A nanobody against a loop and helix of acetyl-coenzyme A synthetase

A tyrosine sits at the heart of this site on acetyl-coenzyme A synthetase, in a loop between a glycine and a leucine. The loop runs into a short helix, and a glutamate lies on either side of the site. The binder is a nanobody of 119 residues, numbered sequentially along its chain and not by an antibody scheme. Every structure and binding outcome described here is computed, not measured.

Target sequence: MGRKDDVIKSSGYRIGPFEVESALLEHEAVLEAAITGVPDPIRGQIVKATIVLKAGYLPSDALKREIQNHVKRVTAPYKYPRLIDFTESLPKTASGKIRRAALR

Starting design: QVKLQESGGGLVQPGGSLRLSCASSVPISSFNVMGWYRQAPGKQRELVAGITRTGVASYADSVKGRFTISRDDAKNTVFLQMNSLTTEDTAVYYCNAIINRRRTEVDYWGQGTQVTVSS

The tyrosine is the target's Y57, in the loop from K54 to S60. The helix presents A62, L63 and E66, and the other glutamate is E28. The nanobody meets this surface with N32 and V33 in CDR1, L47 in the framework, T52, T54, V56 and S58 in CDR2, and I98 in CDR3. Each mutant is made from the best design so far and compared with it.

The first mutant changes S to Q at position 58. The binder's serine rests against the target's L58 and hydrogen-bonds to that residue's backbone and to S60. Predicted binding is greatly reduced. The mutant has no reliably modelled placement, so its contacts are unknown, but glutamine may be too long for a spot so near the target's backbone.

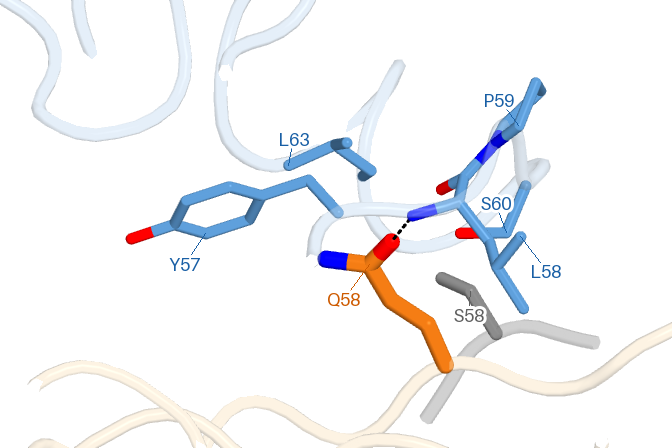
S to Q at position 58 beside the target's L58, P59 and S60, with the old side chain in gray, the new one in orange and target residues in blue. Throughout, dashed lines are the polar contacts of just the one model drawn; only those that persist from model to model count as bonds in the text.

The next mutant pairs N to L at position 32 with R to K at position 53. The asparagine hydrogen-bonds to the target's E28, which the arginine only grazes. The pair comes out far behind in the prediction, with no trustworthy pose. Leucine cannot hydrogen-bond through its side chain, a plausible cause, though the two edits cannot be separated.

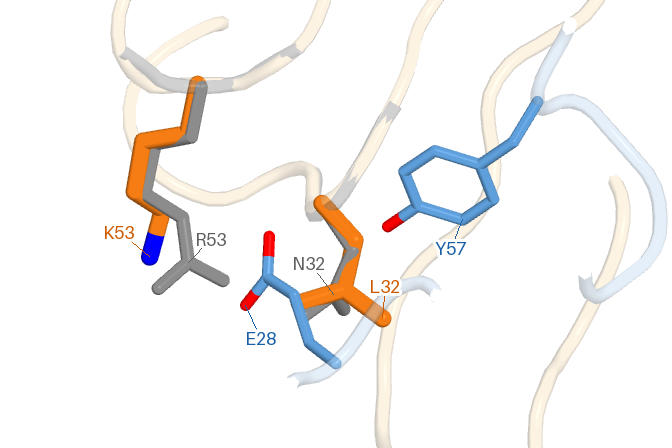
N to L at position 32 and R to K at position 53, laid onto the earlier design's pose near the target's E28 and Y57.

S to T at position 58 comes with Y to Q at position 59. The serine bonds to the target's L58 and S60, while the tyrosine brushes L58 and P59. These edits are predicted to be very damaging, and the binding geometry becomes uncertain. Threonine keeps the hydroxyl but adds a methyl group that may crowd the loop, although the glutamine could also contribute.

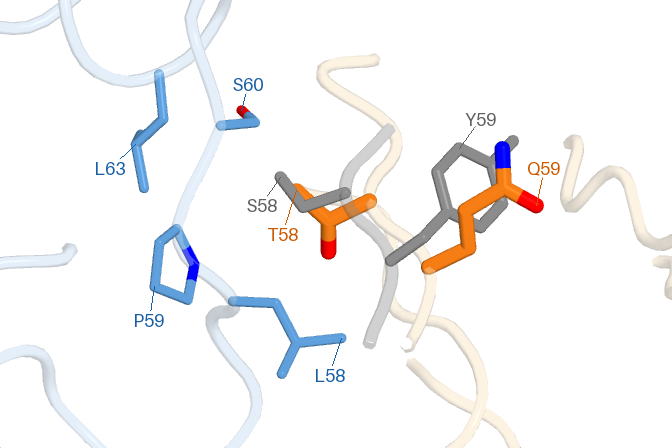
S to T at position 58 and Y to Q at position 59, with the target's L58, P59, S60 and L63.

S to G at position 58 removes the side chain, and with it the hydroxyl that bonds to the target's loop. This mutant is predicted to bind much more tightly and becomes the best design so far. The glycine makes only faint contact with the target's L58 and P59, so new contacts do not explain the gain. Space probably matters more here than hydrogen bonds, and glycine may let the surfaces settle together.

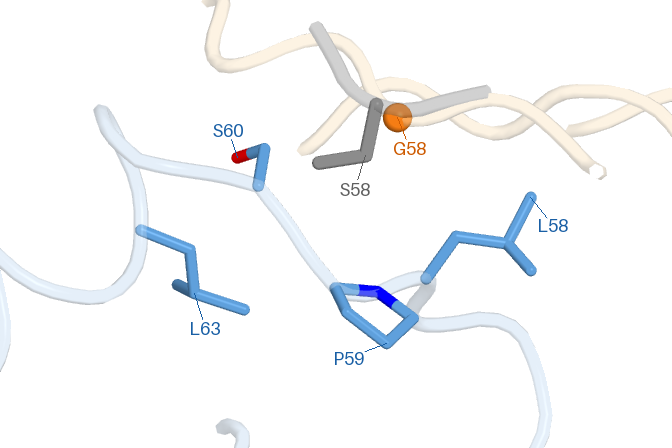
S to G at position 58, facing the target's L58, P59, S60 and L63.

With G58 carried forward, V to Y at position 33 is combined with A to G at position 57. The valine lies against the target's G56 and Y57, and the alanine just reaches S60. Predicted binding falls sharply, leaving no dependable model of the complex. An aromatic ring may not fit where valine does, and the added glycine may loosen CDR2.

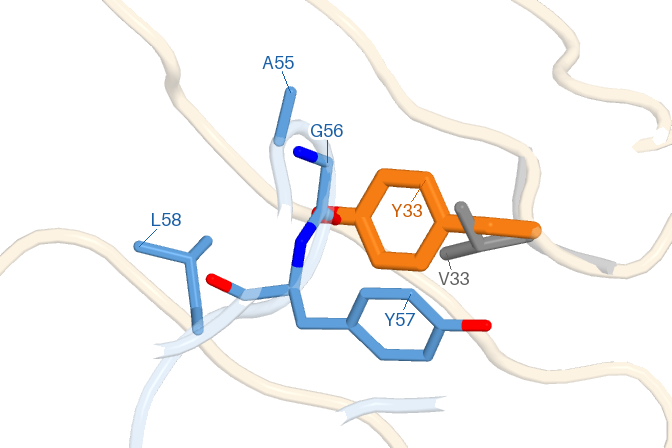
V to Y at position 33, laid onto the earlier design's pose beside the target's A55, G56, Y57 and L58.

V to S at position 56 alters a residue that sits against A62 and L63 on the target's helix. The mutant comes out behind in the prediction. Serine keeps the contact with A62 and forms a hydrogen bond to E66, but loses L63. An exposed hydrogen bond, which must compete with water, seems poor compensation for the hydrophobic contact.

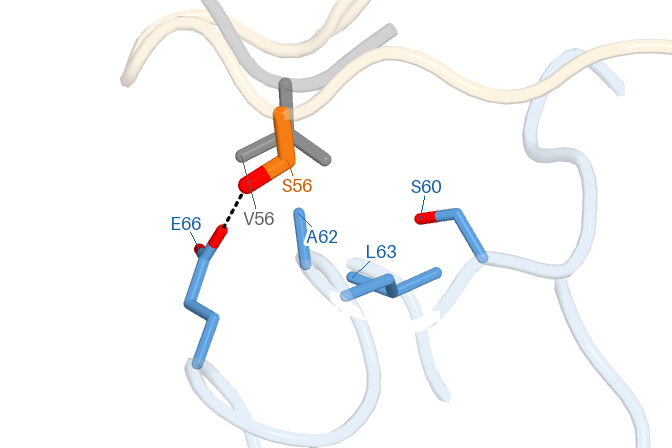
V to S at position 56, with the target's S60, A62, L63 and E66.

Y to F at position 59 takes the hydroxyl from a ring that skims the target's L58 and P59. Predicted binding is essentially unchanged, and the edit is not kept. Phenylalanine still brushes L58, suggesting that the hydroxyl contributes little.

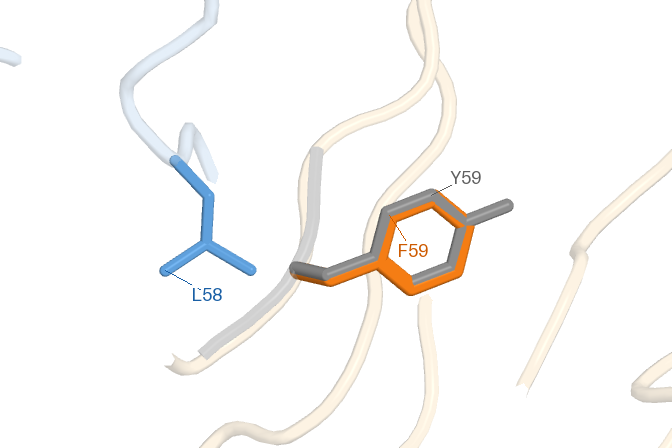
Y to F at position 59, beside the target's L58.

Next come N to S at position 32 and V to I at position 56. The asparagine hydrogen-bonds to the target's E28 and, through a backbone bond, to Y57, while the valine covers A62 and L63. Together the edits are predicted to be advantageous, and both are carried forward. Serine preserves the asparagine's bonds, and isoleucine extends the valine's contacts to E66. Fuller coverage of the helix is a likely reason, though neither edit is tested alone.

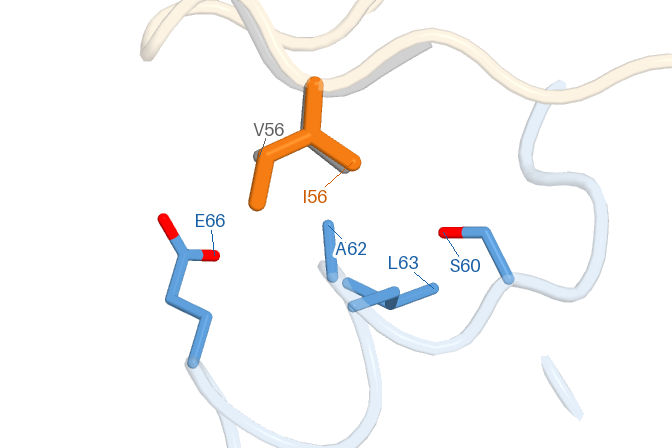
V to I at position 56, against the target's S60, A62, L63 and E66.

Y to F at position 59 is tried again in this new background, where the tyrosine lightly touches the target's L58. The edit is predicted to be tolerated, with no clear gain, and tyrosine stays. Phenylalanine makes the same marginal contact, as expected at the rim of an interface.

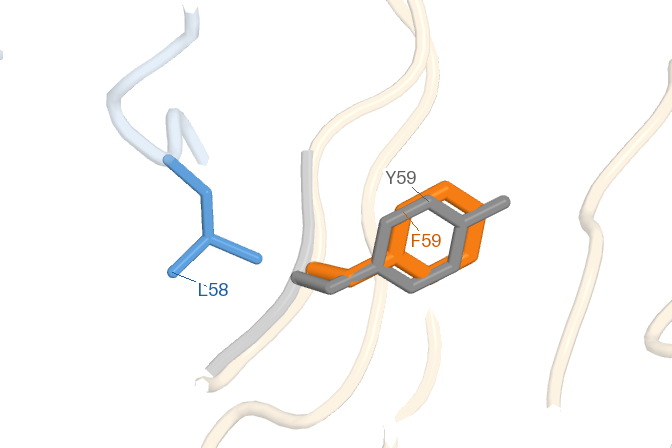
Y to F at position 59 in the updated design, with the target's L58.

S to L at position 32 replaces the residue that bonds to the target's E28 and Y57. The mutant is predicted to bind far more weakly. Leucine only grazes both partners, and the binder's I98 loses contact with the target's A55. A new salt bridge from the binder's E105 to the target's K54 does not make up the difference. Since asparagine and serine both serve here, the position appears to need a compact hydrogen-bond donor.

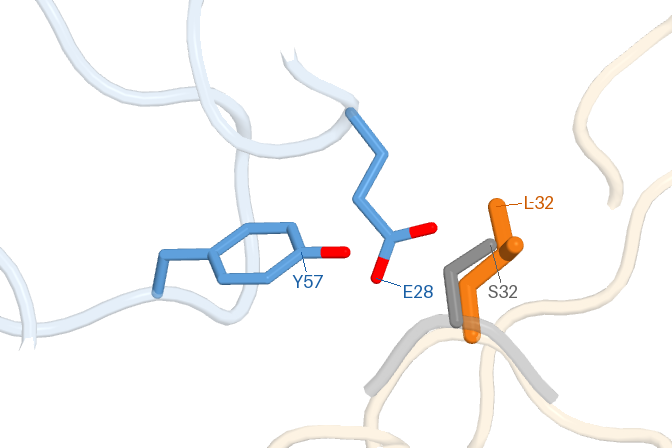
S to L at position 32, near the target's E28 and Y57.

G to F at position 50 puts a ring where the binder has only slight contact with the target's G56 and L58. Predicted binding is reduced. The phenylalanine does lie against the target's Y57 and L58, and the binder's L47 now reaches Y57. However, the binder's S32 loses its backbone bond to Y57, and V33 loses the target's G56. The ring probably gains its contacts by displacing the loop from CDR1.

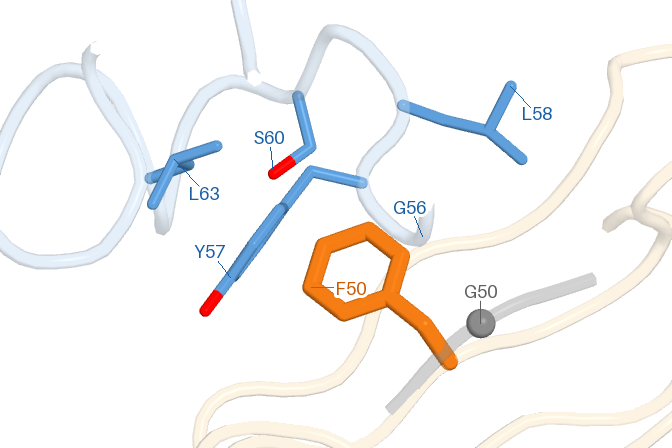
G to F at position 50, with the target's G56, Y57, L58, S60 and L63.

G to Q at position 58 restores a side chain where glycine passes lightly over the target's L58 and P59. In the prediction this mutant falls far behind, and it cannot be placed reliably. Glutamine has now fared badly in two backgrounds, supporting the inference that there is little room here.

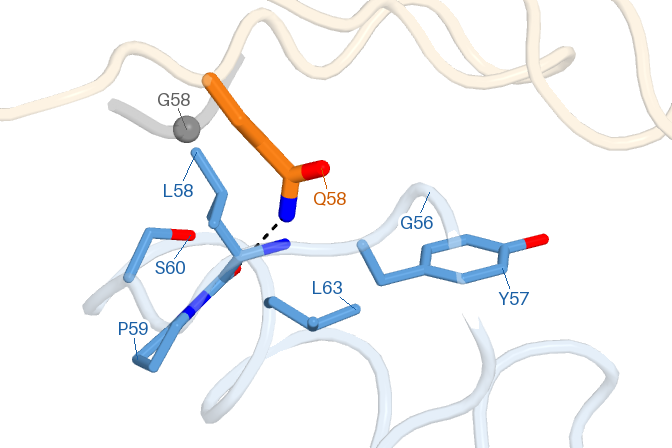
G to Q at position 58, facing the target's loop from G56 to S60 and L63.

I to L at position 56 swaps isomers at the contact with the target's A62, L63 and E66. The swap is predicted to be strongly damaging. Leucine retains A62 and E66 but, like serine, misses L63. Valine and isoleucine both branch at the beta carbon and both reach L63, so shape appears to matter as well as hydrophobicity.

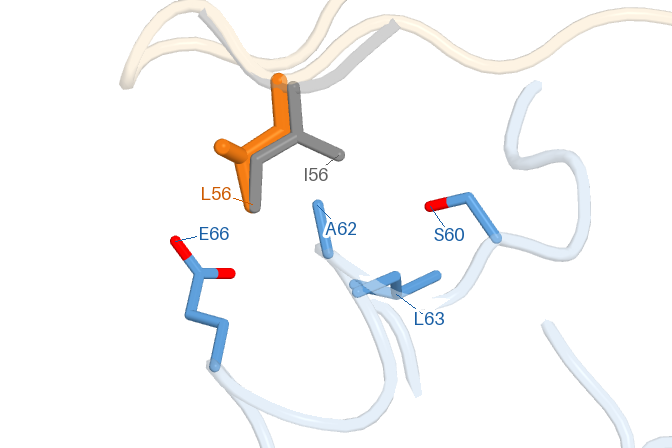
I to L at position 56, with the target's S60, A62, L63 and E66.

T to I at position 52 is joined by Y to D at position 59. The threonine leans on the target's Y57, and the tyrosine skims L58. This mutant is predicted to bind more weakly. Both new residues keep those contacts, but the binder's S32 loses its backbone bond to Y57 and I98 parts from the target's A55. The bulkier isoleucine may nudge the loop, though the aspartate's new charge could also be responsible.

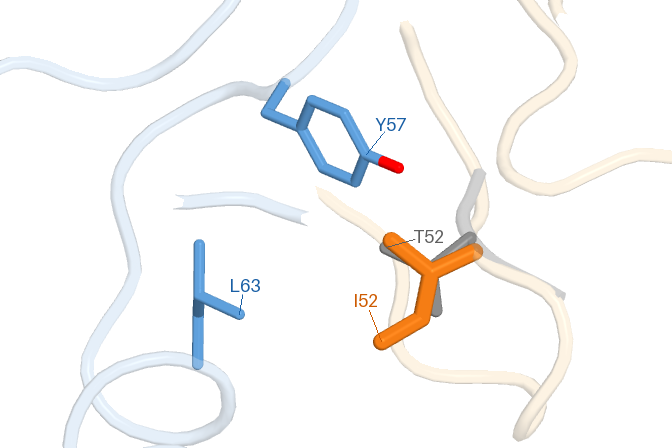
T to I at position 52, beside the target's Y57 and L63.

Another mutant carries V to K at position 33 and I to Y at position 56. The valine covers the target's G56 and Y57, and the isoleucine its helix. Predicted binding drops steeply, and no credible pose emerges. Either burying a charge against the loop or forcing a ring against the helix could account for this.

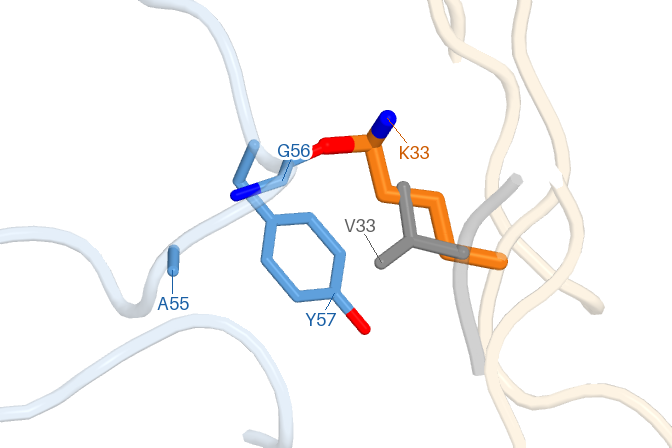
V to K at position 33, with the target's A55, G56 and Y57.

In CDR3, N to Y at position 100 accompanies T to S at position 104. The asparagine is in loose touch with the target's E28, K54 and Y57, and the threonine has no lasting target contact. The mutant comes out ahead in the prediction and becomes the best design so far. The new tyrosine lies against the target's K54 and Y57 and hydrogen-bonds to the backbone of A55, while the binder's S32 fits more closely against E28. Since S104 stays clear of the target, the tyrosine is the likelier source of the gain, although no mutant isolates it.

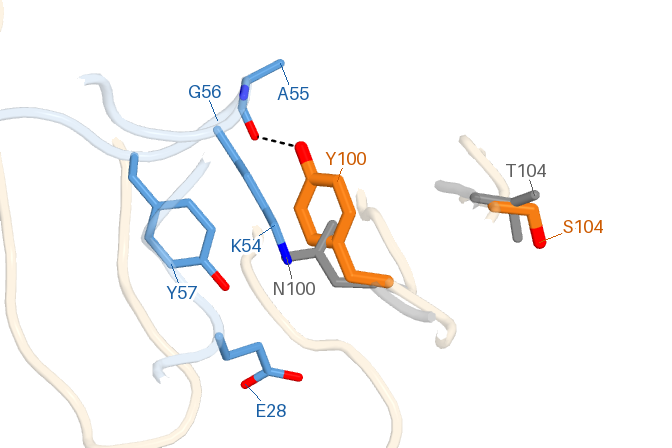
N to Y at position 100 and T to S at position 104, with the target's E28, K54, A55, G56 and Y57.

V to L at position 33 is then combined with I to V at position 56. The old residues contact the target's G56 and Y57, and its A62, L63 and E66, respectively. Predicted binding is much reduced. Leucine keeps the same partners, while valine gives up E66. That loss seems small for so large an effect, so leucine may also fit poorly, but the contacts do not settle it.

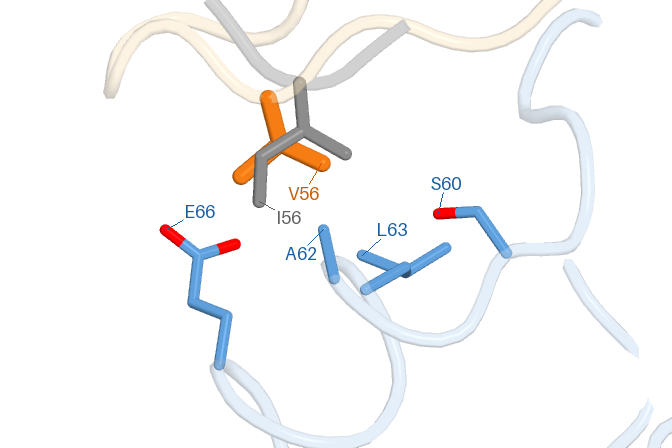
I to V at position 56, with the target's S60, A62, L63 and E66.

S to N at position 32 and Y to N at position 100 restore two original residues. The serine nestles against the target's E28 and bonds to it and to Y57, while the tyrosine engages K54, A55 and Y57. The mutant is predicted to bind more weakly. N32 keeps the hydrogen bonds but not the close fit with E28, and N100 trades the ring's contacts for a bond to the backbone of E28. This is consistent with the ring being useful, though both edits may contribute.

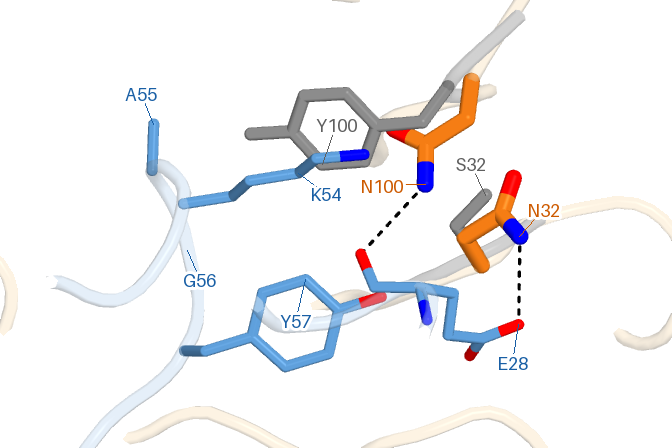
Y to N at position 100 and S to N at position 32, with the target's E28, K54, A55, G56 and Y57.

The best design overall carries N to S at position 32, V to I at 56, S to G at 58, N to Y at 100 and T to S at 104. It is predicted to bind much more tightly than the starting design, and its interface is modelled with confidence.

Final design: QVKLQESGGGLVQPGGSLRLSCASSVPISSFSVMGWYRQAPGKQRELVAGITRTGIAGYADSVKGRFTISRDDAKNTVFLQMNSLTTEDTAVYYCNAIIYRRRSEVDYWGQGTQVTVSS

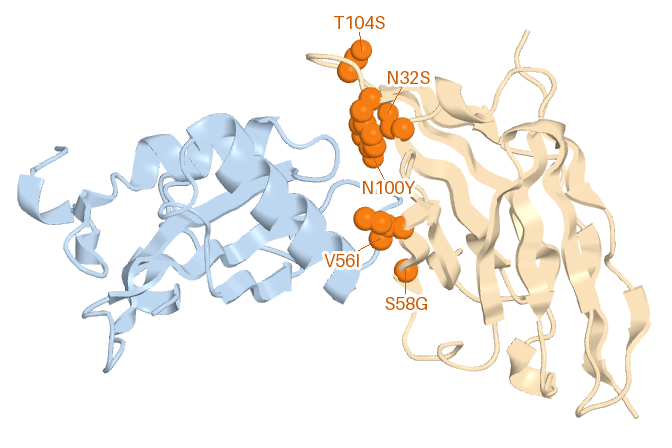
The final complex, with the target in pale blue, the binder in pale orange and the side chains that differ from the start as orange spheres.

The predictions favor a binder that surrounds the target's Y57 without crowding its loop. Binder residues V33, T52 and Y100 contact that tyrosine, with L47 and I98 supporting the loop on either side. At position 100, the favored side chain is a ring that can also hydrogen-bond. The target's glutamates are best met by polar partners: a small donor at position 32 and the salt bridge of R53 for E28, and the hydroxyl of T54 for E66. The helix suits a beta-branched hydrophobic residue at position 56 that reaches the target's L63, with isoleucine in the best design. Glycine is preferred at positions 50 and 58, while position 59 accepts tyrosine or phenylalanine. The predictions disfavor leucine at 32 or 56, serine at 56 and added bulk at 50 or 58. Larger residues at 33 also look risky, though they are tested only alongside other edits.